Our target was a predicted Fe-Mo cluster-binding protein of the NifX family, from Bacillota.

Target sequence: MRVGFASTDGIVINEHFGHAKYWEIYDIGTELSLVETRMVRAGCNCHDPSLFEEMLNVLSDCKALFVSKIGKEAAQFVAQKGIRIFEAAGDIEEIGRVIIEQEILDEVT

Starting nanobody, numbered sequentially along the chain: QVQLVESGGGLVQAEGSLRLSCLVSGDDSDPVHMGWYRQAPGKQREFVARIFKDGRTQYADSVRGRFTISKDNSKKTLYLQMGSLQPEDTAVYYCRLLDDDDYWGQGTQVTVSS

Predicted complex (target, then binder):
């Protein structure tokens, strides 16, 4: 399962969805494996709904996104694309282990 | 403005070693992280290794234990020491530097023969 973490430093989840420029893409199985860091253009952080569409196209292979904060309208937009959205903050590797151990993303079977 | 220039690639026998270098020139004095990616013919570019500002490292599973990333801040150079090389390590290797902007080098070819 592929997921994205909004991060300015690649270490912690620390960005609001609307301001997130860099996304840490991980594959989650029995372990957490980095795929790559993806960049979304800074203009995609604007309030234009078509820019949200462009951002989600870059993240279209992700089943879940993790951000420090997201507004209600943006969360509904993400959910309409079939992507689960979570608010979390803290160390990506630590949160990734919790996701695996508690099977947070496995419920959809 | 930052520029990245890779060097140290070449032809090497399987089980051999190479050391790649990436010279950083320009005004970037505080990158968030630096790293190496690679792209084999007909494949997507893939992550290899990265080093963070605090010295913490991450590696792709395929290279863990065989490759070592390091940096020398006084020389503004990022290194990738590659050991136990196999033919599947054949690729163009790219240096990446990430701060406010995303910078890539031109790439250096590594070819591992059997």
């Amino acid at each position: 399962m592929r997921v994205g973490f909004a991060s300015t430093d690649g270490i912690v989840i620390n960005e609001h969805f609307g301001h997130a420029k860099y996304w840490e893409i991980y594959d989650i199985g029995t372990e957490l494996s980095l795929v790559e860091t993806r960049m979304v253009r800074a203009g995609c952080n604007c309030h234009d709904p078509s820019l949200f569409e462009e951002m989600l196209n870059v993240l279209s292979d992700c089943k879940a996104l993790f951000v420090s904060k997201i507004g209600k309208e943006a969360a509904q937009f993400v959910a309409q694309k079939g992507i689960r959205i979570f608010e979390a903050a803290g160390d990506i590797e630590e949160i990734g282990r919790v996701i695996i151990e508690q099977e947070i993303l496995d419920e959809v079977t | 403005q930052v520029q990245l220039v890779e060097s140290g690639g070449g032809l090497v026998q399987a089980e051999g070693s190479l050391r790649l270098s990436c010279l950083v020139s320009g005004d970037d004095s505080d990158p968030v992280h630096m790293g190496w990616y690679r792209q084999a013919p007909g494949k997507q570019r893939e992550f290899v290794a990265r080093i963070f500002k605090d010295g913490r490292t991450q590696y792709a599973d395929s290279v863990r234990g065989r490759f070592t990333i390091s940096k020398d801040n006084s020389k503004k150079t990022l290194y990738l020491q590659m050991g136990s090389l196999q033919p599947e390590d054949t690729a163009v290797y790219y240096c990446r530097l990430l701060d406010d902007d995303d910078y890539w080098g031109q790439g250096t070819q590594v070819t591992v023969s059997s």

Every structure here was computed rather than measured, and each change in binding reflects how a prediction judged that variant's interface.

## Trial 1: H33Y

We begin with H33Y, which was a large loss for predicted binding. The binder's H33, in CDR1, had only grazed the target's D9, E24 and T37, yet with tyrosine there the complex could not be placed reliably. Perhaps the larger ring did not fit. The starting sequence remained our working design.

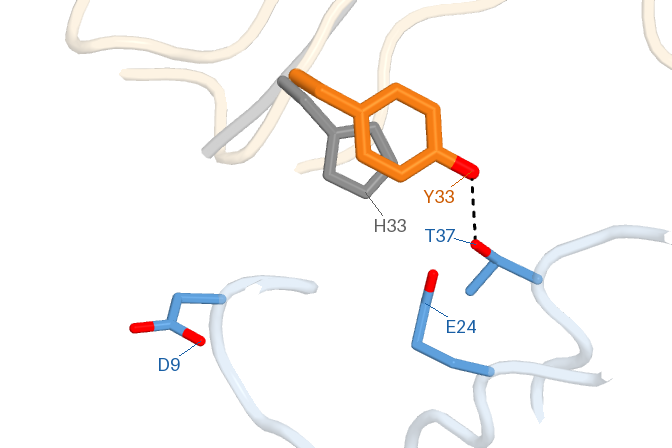
H33Y near the target's D9, E24 and T37, with the old side chain gray, the new one orange and the target's residues blue. In every panel, a dashed line is a polar contact in that particular model; some don't hold up in repeat predictions, and the text doesn't count them.

## Trial 2: H33N+R50F

Next came H33N+R50F, and its computed effect on binding was strongly unfavorable. The binder's R50, in CDR2, had formed a salt bridge with the target's E24, hydrogen-bonded to T37 and packed against L34. Phenylalanine offers neither the charge nor the hydrogen bond, and no dependable binding mode emerged. Since H33 changed too, we cannot assign the blame. Neither mutation was kept.

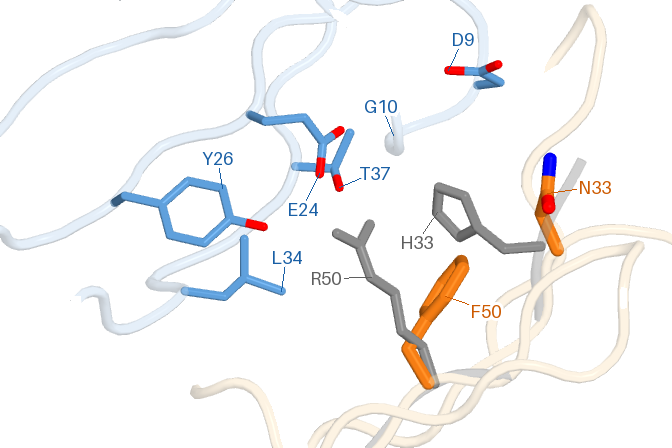
H33N+R50F laid onto the earlier design's pose, with the target's D9, G10, E24, Y26, L34 and T37.

## Trial 3: L98I

Once L98I was made, the modelled interaction with the target was strengthened. At this CDR3 position, leucine and isoleucine both rested against the target's Y22 and T37, while the binder's D100 lost a backbone hydrogen bond to Y22. So the contacts do not explain the gain, though isoleucine's shape may suit the spot better. L98I entered the working design.

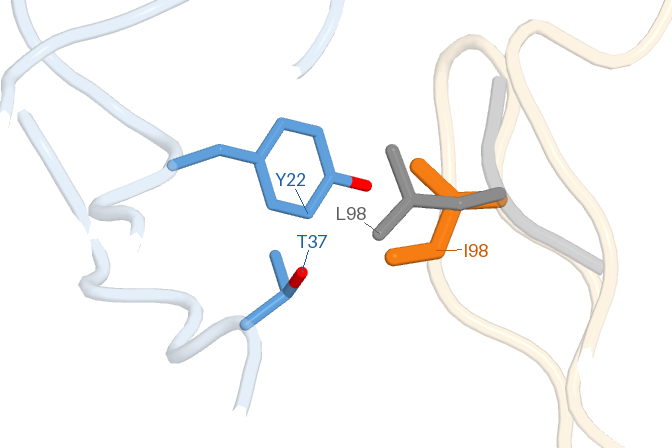
L98I beside the target's Y22 and T37.

## Trial 4: R50W+D101F

As for R50W+D101F, the binder was predicted to end up binding far worse, with no trustworthy placement on the target. Aromatic rings replaced both R50, the partner of the target's E24, and CDR3's D101, which had made a salt bridge with the target's K21 and a backbone hydrogen bond to Y22. Lost charge pairing or added bulk at either site could have been responsible. We left both behind.

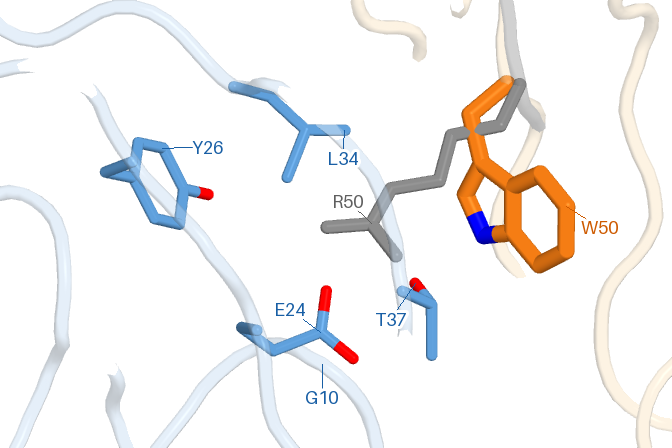
R50W laid onto the earlier design's pose, with the target's G10, E24, Y26, L34 and T37.

## Trial 5: D102Q

The binder carrying D102Q roughly matched the working design in predicted binding. Glutamine at this CDR3 position kept aspartate's packing against the target's M39 and added a backbone hydrogen bond to Y22, while the binder's I98 slipped off T37. Those changes may have offset each other, and the negative charge seemed dispensable. D102 stayed.

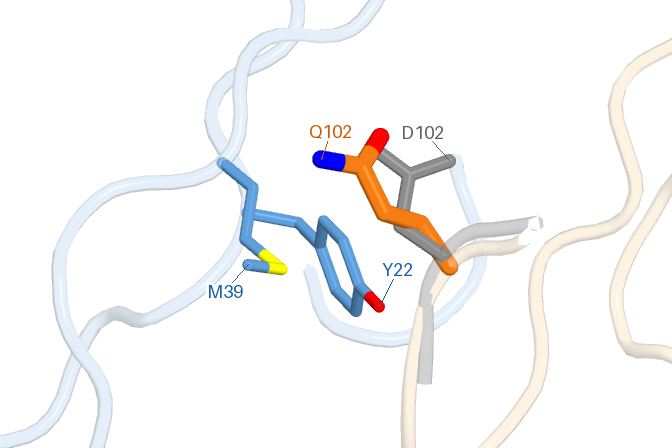
D102Q with the target's Y22 and M39.

## Trial 6: R56Y

R56Y was a severe loss for modelled binding, and we did not keep it. In the working design, CDR2's R56 lay against the target's I11; with tyrosine, the docking became uncertain. That packing alone hardly explains so large a drop. But R56 had paired with the target's D91 and E93 in the starting complex, so its positive charge may have mattered.

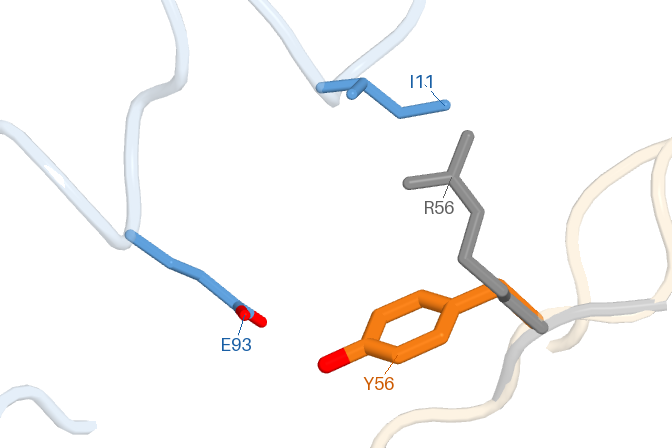
R56Y laid onto the earlier design's pose, with the target's I11 and E93.

## Trial 7: R50K

For R50K, the predicted effect was sharply unfavorable. Lysine preserved the charge, yet no credible pose was found. Arginine is longer, and its flat guanidinium group donates hydrogen bonds in several directions, which probably let it serve the target's E24 and T37 together while lying against L34. Charge alone was apparently insufficient, and R50 stayed.

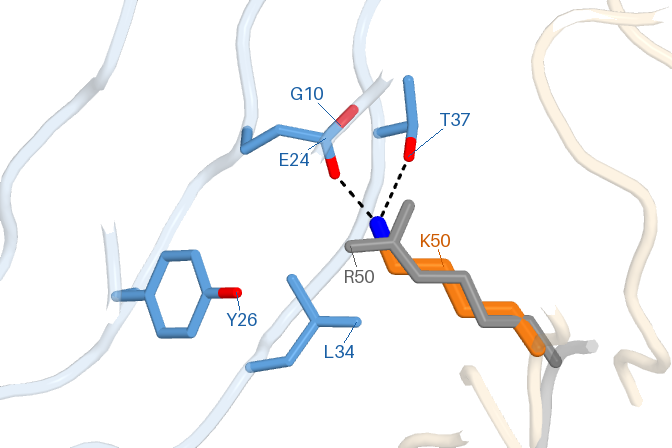
R50K among the target's G10, E24, Y26, L34 and T37.

## Trial 8: R56D

Once R56D was made, the computed interaction was badly undermined, and the binder had no well-defined position. Aspartate is too short to reproduce arginine's long contact surface against the target's I11, and it would bring negative charge toward the acidic D91 and E93. Either could have contributed. We retained R56.

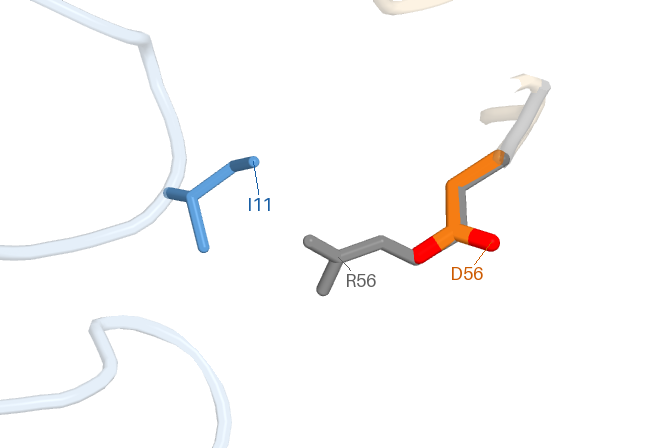
R56D laid onto the earlier design's pose, beside the target's I11.

## Trial 9: V32A+D54N

With V32A+D54N, the binder was expected to bind better. In CDR1, alanine packed against the target's D9 just as valine had. In CDR2, D54 had made no lasting contact, whereas N54 brushed the target's I11. Meanwhile the binder's R56 left I11 and formed a salt bridge with E93. Removing a negative charge near an acidic surface may have helped, but we cannot separate the mutations. Both joined the working design.

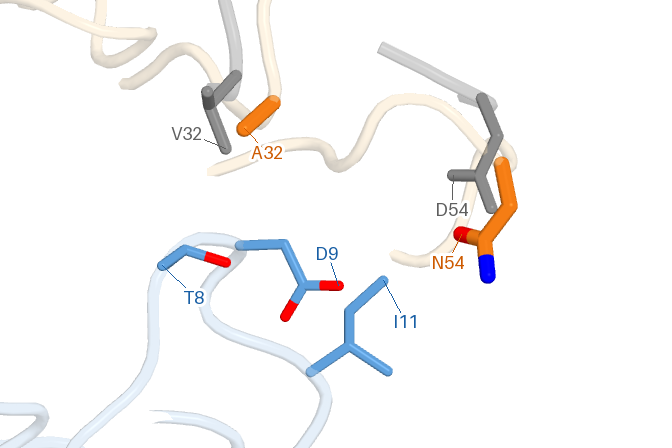
V32A+D54N with the target's T8, D9 and I11.

## Trial 10: I98H+D102E

The binder carrying I98H+D102E underperformed the working design in predicted binding. H98 still touched the target's Y22 and gained a hydrogen bond to the T8 backbone, but gave up T37. E102 kept aspartate's contacts with Y22 but lost M39. Between them, the binder's D100 and D101 lost backbone hydrogen bonds to the target's K21 and Y22, respectively. The new bond apparently could not pay for a looser CDR3, and the pair was dropped.

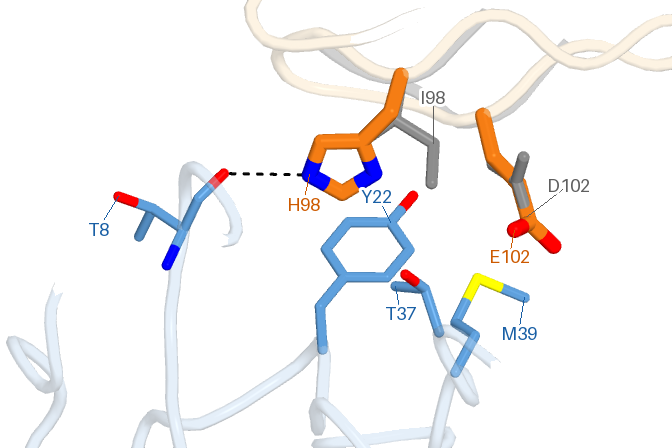
I98H+D102E with the target's T8, Y22, T37 and M39.

## Trial 11: F52L

F52L was a gain for computed binding. Leucine in CDR2 covered the target's G10 and I11, as phenylalanine had. What changed was the neighborhood: the binder's N54 now packed against I11, and R56 against E93. A smaller hydrophobic side chain plausibly let the loop settle closer. We carried F52L forward.

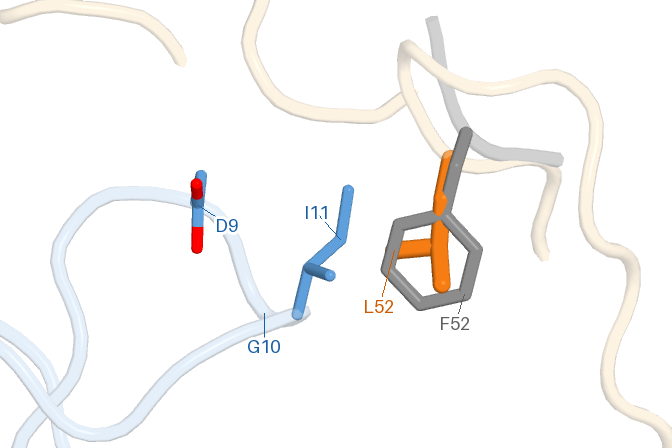
F52L beside the target's D9, G10 and I11.

## Trial 12: I98T

The predicted effect of I98T was unfavorable. Threonine held on to the target's Y22 but no longer packed against T37. It branches like isoleucine, but is shorter and polar, so it probably offered too little nonpolar surface to span those residues. I98 remained.

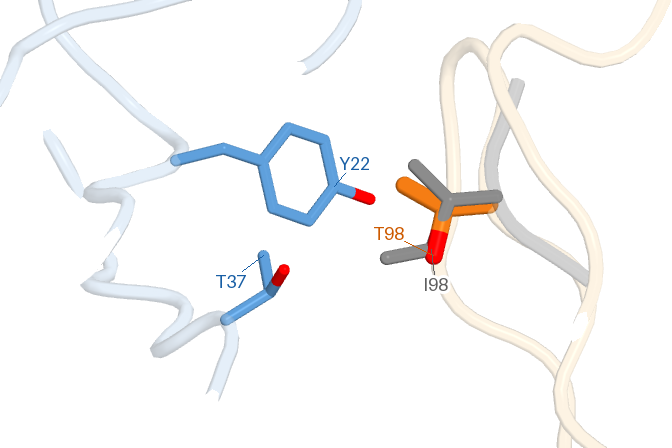
I98T with the target's Y22 and T37.

## Trial 13: L52S

Once L52S was made, the modelled interaction was weakened. Serine still met the target's I11 but lost G10. Glycine has no side chain, so a partner must reach in to cover its backbone, and serine was probably too small. We kept leucine.

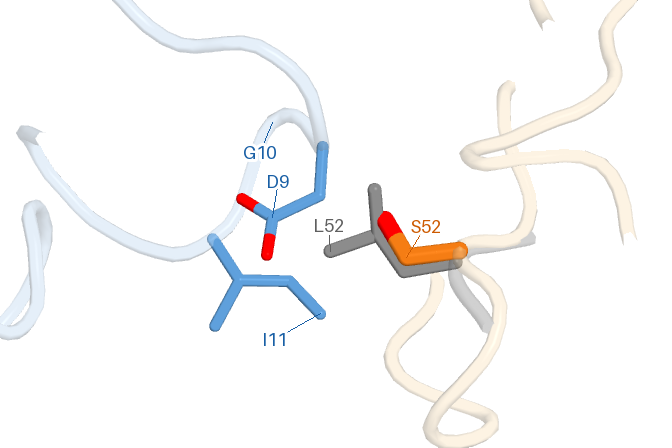
L52S near the target's D9, G10 and I11.

## Trial 14: N54S

As for N54S, the binder came out much worse in predicted binding. Asparagine had packed against the target's I11, whereas serine only skimmed it, and over in CDR1 the binder's A32 lost the target's D9. That suggests a wider shift along this target loop, although the visible changes were modest for such a drop. N54 stayed.

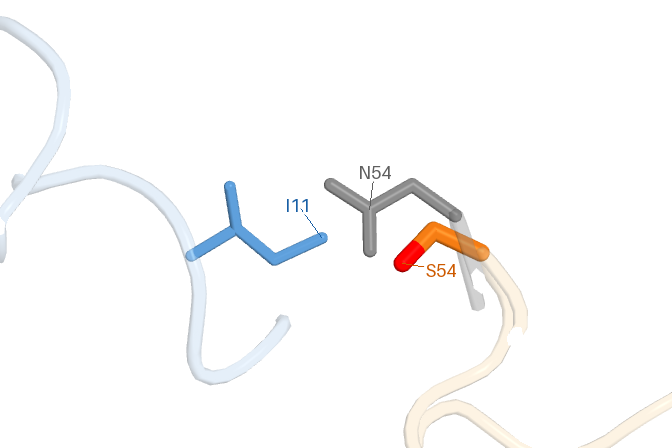
N54S beside the target's I11.

## Trial 15: L52R

The binder carrying L52R was about level with the working design in computed binding. Arginine preserved the packing on the target's G10 and I11, hydrogen-bonded to the G10 backbone and formed a salt bridge with E93. The binder's R50 also gained a hydrogen bond to the target's Y26, while R56 stopped packing against E93. Why no net gain? Perhaps the arginines competed for E93, or burying polar groups cost what their bonds returned. L52 remained.

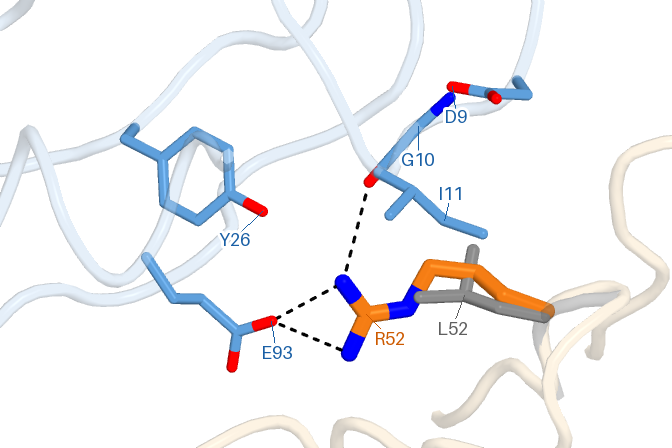
L52R with the target's D9, G10, I11, Y26 and E93.

## Trial 16: H33Q+R96Y

H33Q+R96Y was a large loss for predicted binding. By now the binder's H33 packed against the target's T37, and glutamine exchanged that for a hydrogen bond. R96, at the base of CDR3, had both packed against T37 and hydrogen-bonded to its backbone; tyrosine made no sustained target contact. Both mutations thus disturbed the hold on the same strand, and neither was adopted.

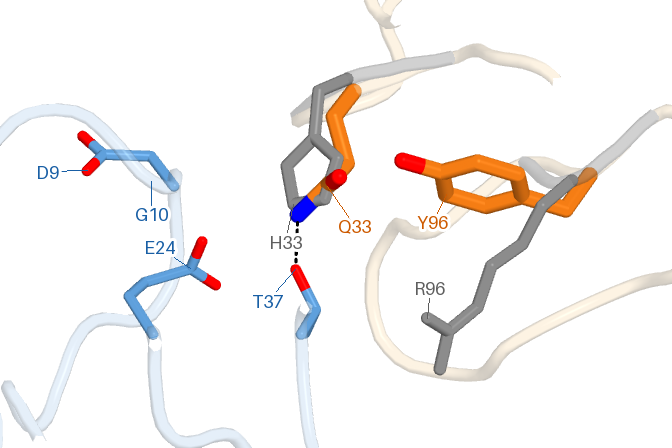
H33Q+R96Y with the target's D9, G10, E24 and T37.

## Trial 17: R96Y

Taken alone, R96Y had an unfavorable effect on modelled binding. Tyrosine again failed to replace arginine's contacts with the target's T37, and the binder's D102 lost its packing on Y22. A rigid ring presumably could not follow arginine's flexible path to the backbone. The loss was milder than with the pair, suggesting that H33Q had done additional harm despite its hydrogen bond. We kept R96.

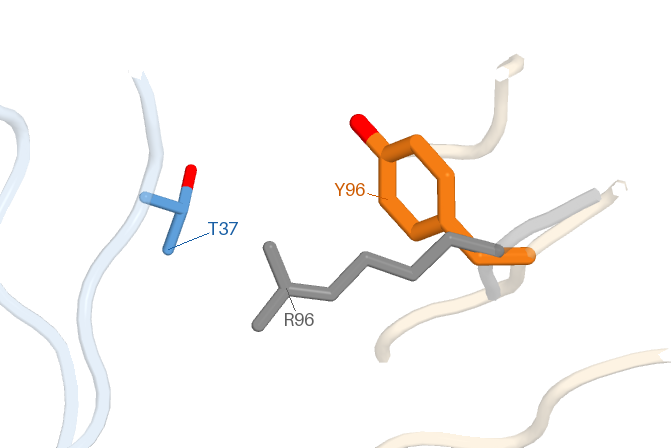
R96Y near the target's T37.

## Trial 18: A32D+I98L

Once A32D+I98L was made, the predicted interaction was undermined. D32 still packed against the target's D9, but put one acidic side chain near another. The restored leucine touched the target's Y22 without T37. This agreed with the earlier preference for isoleucine, though either mutation could have caused the loss. The working design was unchanged.

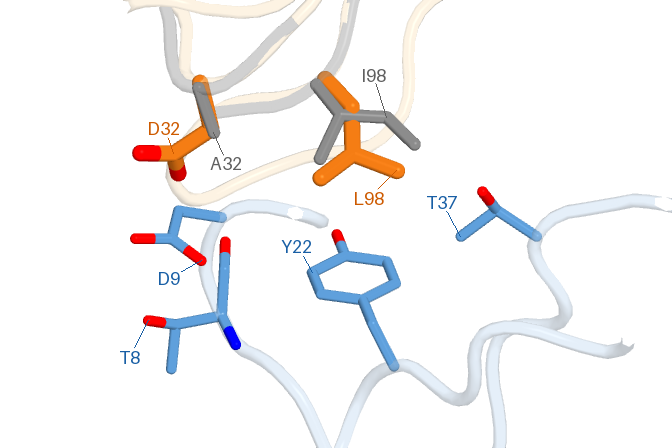
A32D+I98L with the target's T8, D9, Y22 and T37.

## Trial 19: R56E

With R56E, the binder was predicted to bind worse. Arginine had been forming salt bridges with the target's D91 and E93 and packing against E93. Glutamate lost all of that and placed a like charge beside E93. Together with tyrosine and aspartate here, this pointed to a preference for a long, positive side chain. R56 stayed.

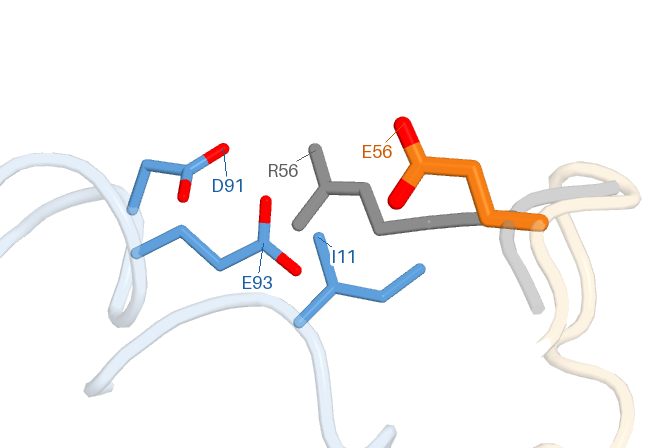
R56E with the target's I11, D91 and E93.

## What this target wants

The best design overall carried V32A+F52L+D54N+L98I. Its predicted binding was far better than the starting nanobody's, and its interface was modelled with confidence.

Final sequence: QVQLVESGGGLVQAEGSLRLSCLVSGDDSDPAHMGWYRQAPGKQREFVARILKNGRTQYADSVRGRFTISKDNSKKTLYLQMGSLQPEDTAVYYCRLIDDDDYWGQGTQVTVSS

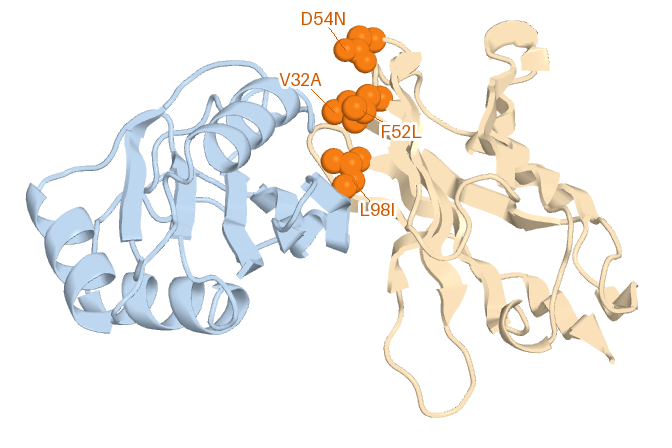
The whole final complex, with the target pale blue, the binder pale orange and the side chains that differ from the start as orange spheres.

So what did the predictions favor? First, arginines on the binder: R50 for the target's E24, L34 and T37, R56 for the acidic D91 and E93, and R96 for the T37 backbone. Every replacement tried at those positions fared worse, even lysine at 50.

Second, they favored well-fitted packing. Isoleucine at binder position 98 spanned the target's Y22 and T37. Position 52 needed enough length to cover G10 and I11, with leucine and arginine about equal. Asparagine at 54 suited I11, and histidine at 33 suited T37. Alanine sufficed at 32, beside D9, though its own contribution was never isolated.

Around these, the binder's D100, D101 and D102 held the target's K21 and Y22, with glutamine tolerated at 102. The binder's Y37, F47 and Q58 contacted the target's strands but were never varied, so their preferences remained untested.

The predictions argued against acids or tyrosine at binder position 56, tyrosine at 33 or 96, and small polar residues at 52, 54 or 98. And they gave no reason to trade a snug contact for a new hydrogen bond.